The target is 3-demethylubiquinone-9 3-methyltransferase from Lactococcus, possibly a single domain of it: MSILLDLNSEDKEAMAEAQEFWNHLSDSGKVTINMPFEEQFWGGAMGDFTDKYGVRWMLHAQPYSKLGEM

The starting design is an 81-residue minibinder: SINVFVEDPEQQKENEKMFKRFLKKTKKRVKKVRKKNGGKATKKEIAKVMKEVQKEEAKGDPKKYIIMSMQPPYVYKDVLQ

Predicted structure:
């Protein structure tokens, strides 16, 4: 079972909250960081961790104004 | 706002099949780009192909498009070569 979190990187408040959430998790030592929350070459930022109950969480941020363009 | 998607085991299997098809198509098209460019494709060109194939495989379903974009970087290793 996985939980997928996707947010609009253009929403600066949501982005700040997500980054702060990630930093607290990473600093806590209470989760297993599988991939650090970092920007990828195709655009967007992606990270994932496994919580103490074994649930995998994936955090993804991308600019929503650009969805469907290209 | 944050969009939340829950993947149960059955949905996970379906998403994996969709993603594997996306990777196969993307790799094939990147190969064609490399042939046109004398053996090279830029990261920009590869990202453009990835987005085009994602749109095709999503078949107009925004949920599928988002899910395909949420794959870890290591699964793109074959495309990046």

The site combines a strand edge with a largely hydrophobic surface. The binder's strand pairs with target S2, L4 and D6, while its second and third helices lie against target M35, F41, W42, M46, M58, H60 and the tail from L67 to M70. All structures here are computed, and outcomes reflect predictions about the interface rather than measured affinities. Each candidate makes its swaps in the template, the best binder so far.

The first candidate combines P73I and L80Y in the third helix, where P73 rests against target M35, Q40 and W42, and L80 against target F41. Predicted affinity falls. The complex cannot be modelled reliably, so neither swap can be singled out.

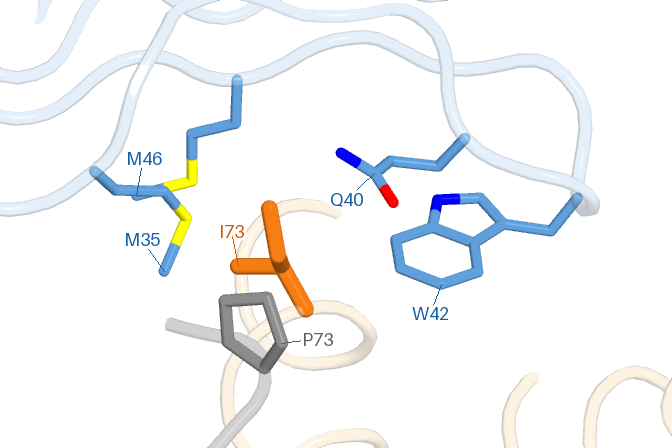
P73I beside target M35, Q40, W42 and M46, with the old side chain gray, the new one orange and target residues blue. Here and below, any dashes link polar atoms that lie close in one sampled model; only those that persist from model to model count as bonds in the text.

Next come F5L, K51L and I67M. Strand residue F5 pairs with and leans on target L4, K51 in the second helix meets target M70, and I67 in the third only grazes target L4. This candidate scores below the template. Its placement is uncertain, though losing the aromatic ring on the strand may contribute.

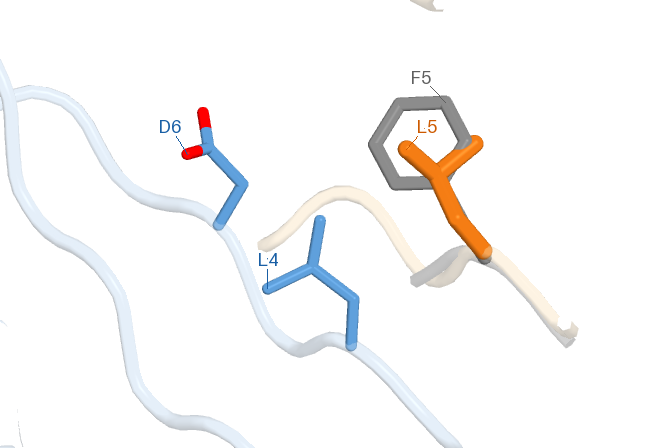
F5L with target L4 and D6.

Y65L and M70A shrink two side chains on the third helix. Y65 touches target L67, and binder M70 reaches target L4, M46, M58 and H60. Predicted affinity rises, and this becomes the template. L65 keeps target L67, A70 keeps target L4 and H60, and the binder's strand adjusts: F5 gains target D6, while E7 trades contact with target L4 for another hydrogen bond to target S2. Less bulk may let helix and strand settle better, although the swaps are not separated.

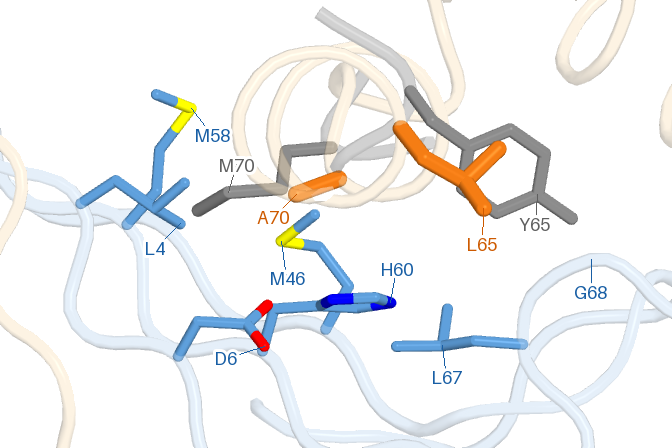
M70A and Y65L among target L4, M46, M58, H60 and L67.

N3L, E7H and Y74R all replace hydrogen-bonding side chains. N3 bonds to target Y64, E7 to target S2, and third-helix Y74 to target R56. Computed binding goes down sharply, leaving no dependable model of the complex. Lost hydrogen bonds and repulsion between arginines are plausible causes.

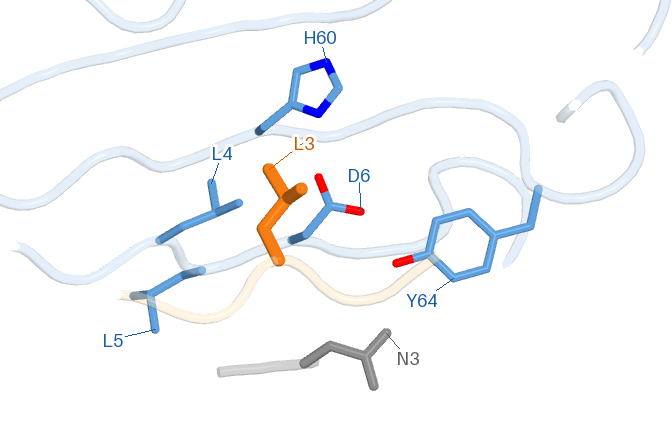
N3L laid onto the template's pose, near target L4, D6 and Y64.

Another candidate pairs I66V with the reversal A70M. I66 contacts target D6 and L67, and A70 sits against target L4 and H60. Predicted affinity is lower. The methionine regains target M58, but V66 no longer reaches target L67, and the recent gains at F5 and E7 disappear. That fits the idea that bulk at binder position 70 disturbs the strand, though the shorter valine may also cost something.

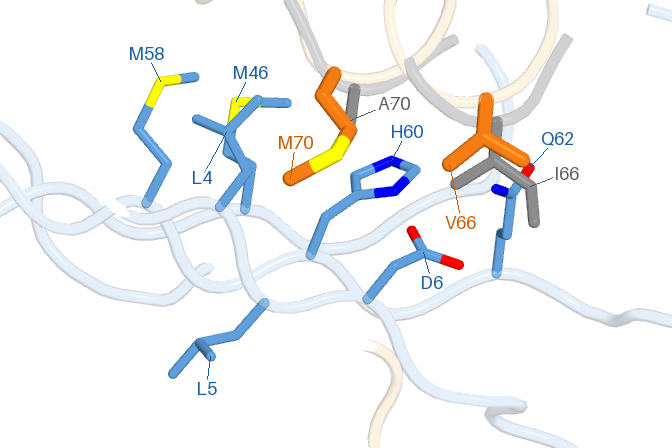
A70M and I66V with target L4, D6, M58 and H60.

L65V, I66M and P73K alter the same helix. L65 and I66 share target L67, I66 also meets target D6, and P73 lies against target M35, Q40 and W42. Together the swaps are predicted to be damaging. No trustworthy pose emerges, but lysine would bring a charge to a mostly nonpolar patch, and valine suits a helix less than leucine does.

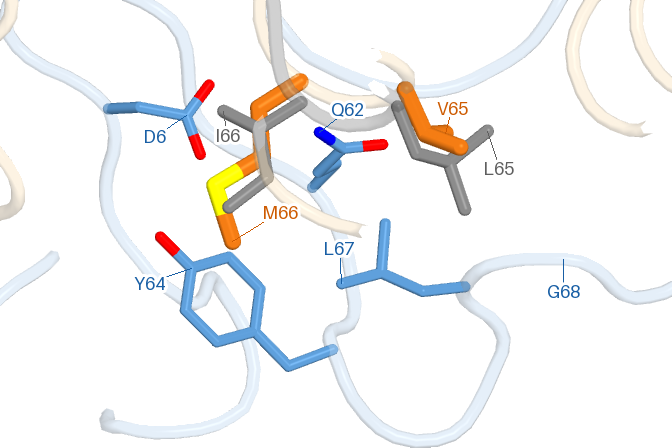
I66M and L65V near target D6, Y64 and L67.

With N3V, E7L and Y76L, aliphatic side chains replace those bonding to target Y64 and S2, along with the third-helix tyrosine against target W42. Computed binding goes down. The backbone pairing survives and L76 still touches target W42, but both side-chain hydrogen bonds vanish. The strand probably benefits from polar side chains as well as its backbone register.

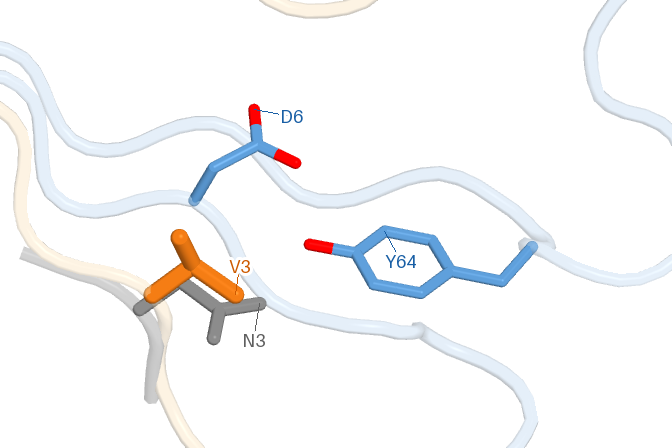
N3V with target D6 and Y64.

K55V and P72N follow. From the second helix, K55 touches target G68 and hydrogen-bonds to its backbone, while P72 in the third contacts target M58. Predicted affinity rises substantially, and both swaps enter the template. V55 lies against target G68 and M70, N72 meets target W42, and binder P73 and Y74 gain target M46 and M35, respectively, although the second helix loses some contact with target F41 and W42. Valine may offer the tail's methionine a better nonpolar partner, and removing a proline may let the third helix reseat; either could account for the gain.

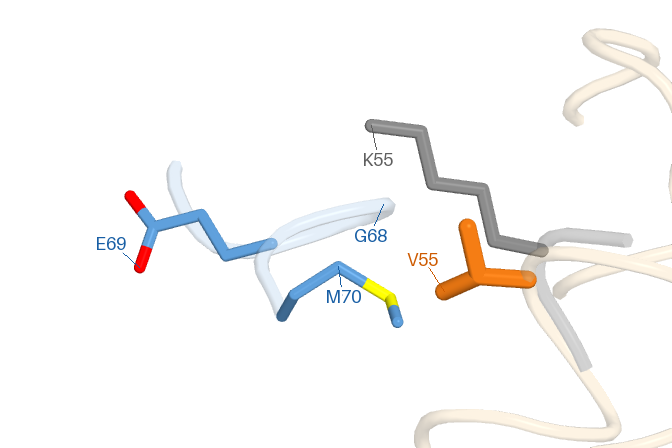
K55V beside target G68, E69 and M70.

The next candidate carries K43Q, P62W and L80K. K43 in the second helix touches target F41, whereas P62 and, in this template, L80 make no lasting contact from the third. It scores above the template and replaces it. Q43 keeps target F41, and W62 and K80 have no steady partners. Elsewhere, binder M50 gains target W42 and L65 gains target G68, suggesting an indirect effect on how the helices sit.

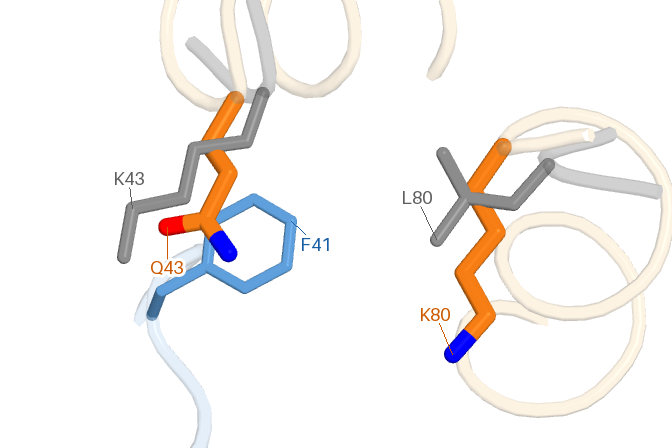
K43Q and L80K with target F41.

Q12R and R21K change first-helix residues that have no regular contact with the target. Predicted affinity is essentially unchanged, and the template stays. The new side chains also remain off the interface, which probably explains the indifference.

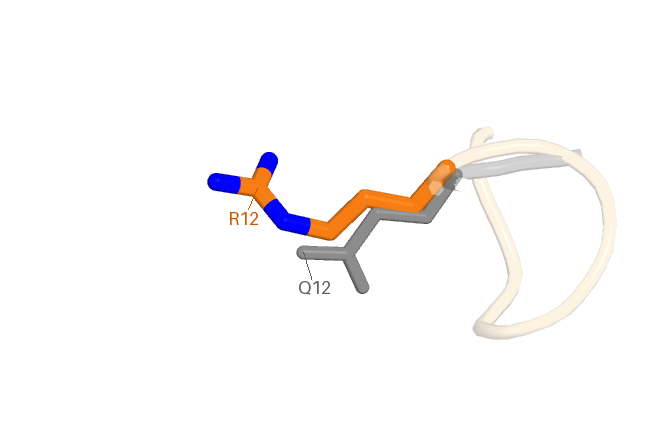
Q12R, with no target residue close enough to draw.

E16R, T42S and V79L fall in the first helix, a loop and the third helix, all without steady target partners. The set is predicted to be tolerated but is not kept. The replacements find no partners either, and binder F5 and L65 lose target D6 and G68, respectively, at no evident cost.

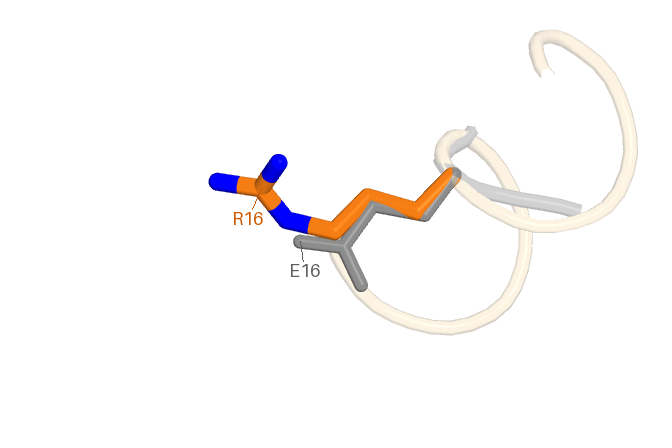
E16R, with no target residue nearby.

T42S appears again with P9K in the first helix, and neither original residue engages the target. Computed binding holds about level, so the template stands. K9 and S42 stay uninvolved, and a new contact between binder W62 and target L67 brings no clear benefit.

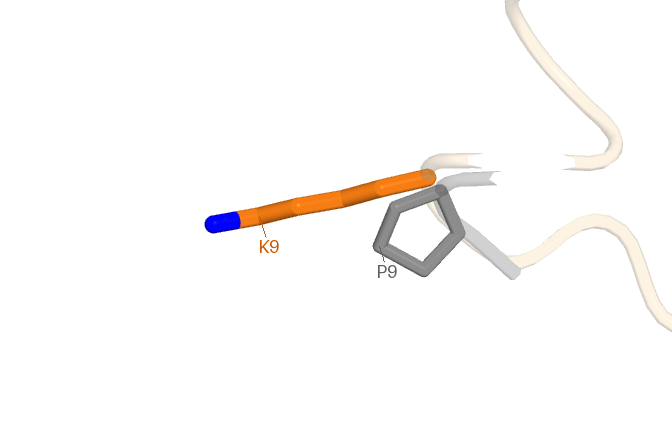
P9K, with no target residue in drawing range.

E16R is then paired with Q54I in the second helix, another position without a consistent contact. This candidate scores about the same as the template and is set aside. Neither new side chain engages the target. Some contacts lapse elsewhere, including a hydrogen bond from binder S69 to target Q62, so these may contribute little.

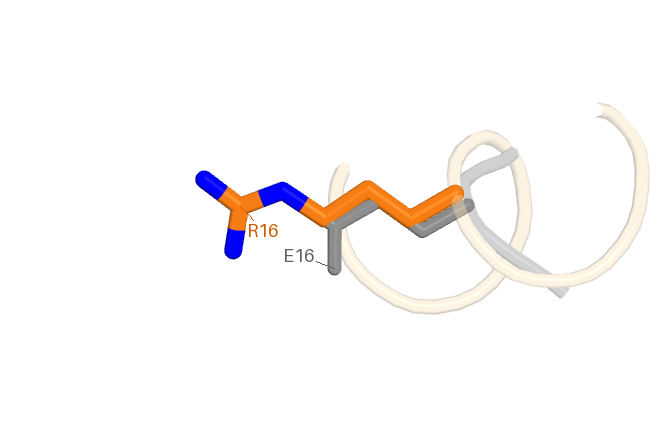
E16R in this candidate, with no target residue near enough to show.

E14K and R21K likewise replace first-helix residues with no stable target contact. Predicted affinity is far lower, and the binder cannot be placed with confidence. The contacts do not explain this. Since R21K is tolerated alongside Q12R, suspicion falls on the E14K charge reversal, perhaps acting through the binder's own fold.

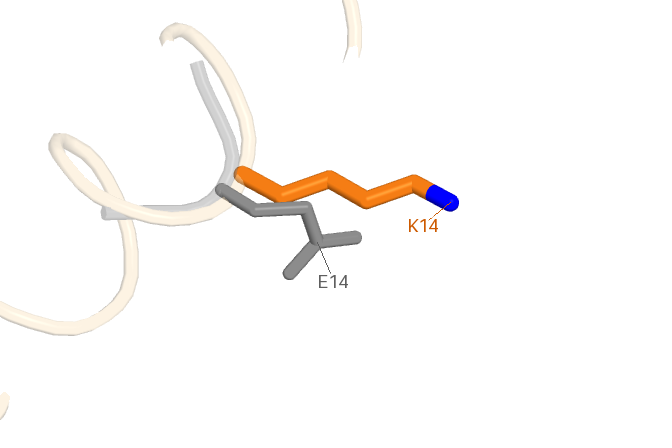
E14K laid onto the template's pose, with no target residue nearby.

I2N and A70L act at the interface, where I2, just before the strand, touches target L5, and A70 fits against target L4, M46 and H60. Predicted affinity falls steeply, with no reliable pose to inspect. Leucine may crowd the sheet, as methionine seems to at this position, while asparagine would be a poor partner for target L5.

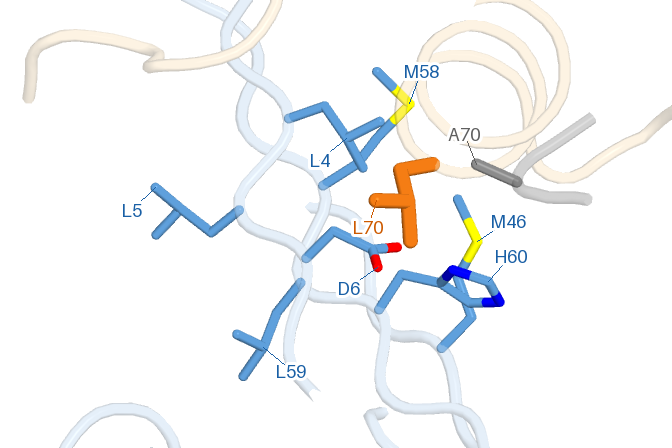
A70L laid onto the template's pose, among target L4, M46, M58 and H60.

F5W and V55I enlarge two hydrophobic side chains. F5 lies against target L4 and D6, and V55 against target G68 and M70. Computed binding goes down. I55 keeps its partners and W5 still pairs with target L4, but W5 loses target D6, A70 loses target L4, and L65 loses target G68. The added bulk may nudge the third helix out of place.

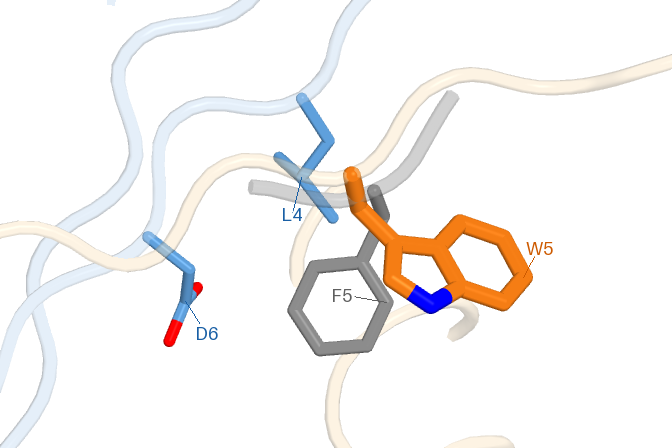
F5W with target L4 and D6.

The best design carries K43Q, K55V, P62W, Y65L, M70A, P72N and L80K, has a confidently modelled interface, and scores far above the start: SINVFVEDPEQQKENEKMFKRFLKKTKKRVKKVRKKNGGKATQKEIAKVMKEVQVEEAKGDWKKLIIMSAQNPYVYKDVKQ

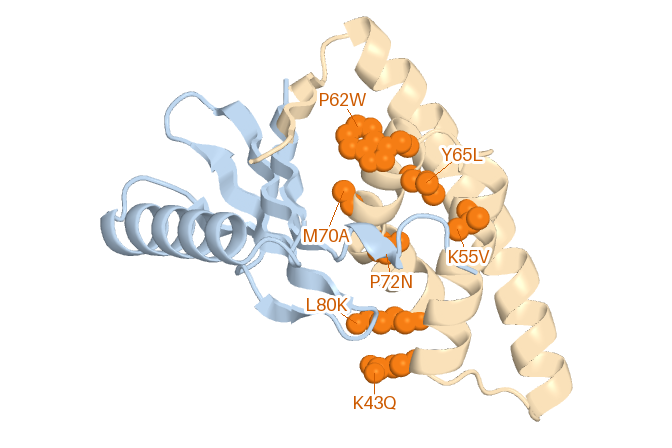
The final complex, with the target pale blue, the binder pale orange and side chains that differ from the start as orange spheres.

The predictions favor a binder strand paired with target S2, L4 and D6, with hydrophobic I2 and V4 against target L5, phenylalanine at position 5, and hydrogen-bonding side chains at 3 and 7. Against the target's tail, they favor aliphatic V55, L65 and I66. Over the sheet they prefer a small residue at binder position 70, followed by N72, P73, Y74 and Y76 to cover target M35, F41, W42 and M46, with Y74 also bonding to target D48. Binder Q43, A47 and M50 complete the cover of target F41 and W42.

Because the swaps come in groups, these individual preferences remain inferences. With that caution, the predictions argue against extra bulk at binder positions 5 and 70, nonpolar replacements at 3 and 7, replacing P73, and reversing the charge of E14, even though it lies outside the interface.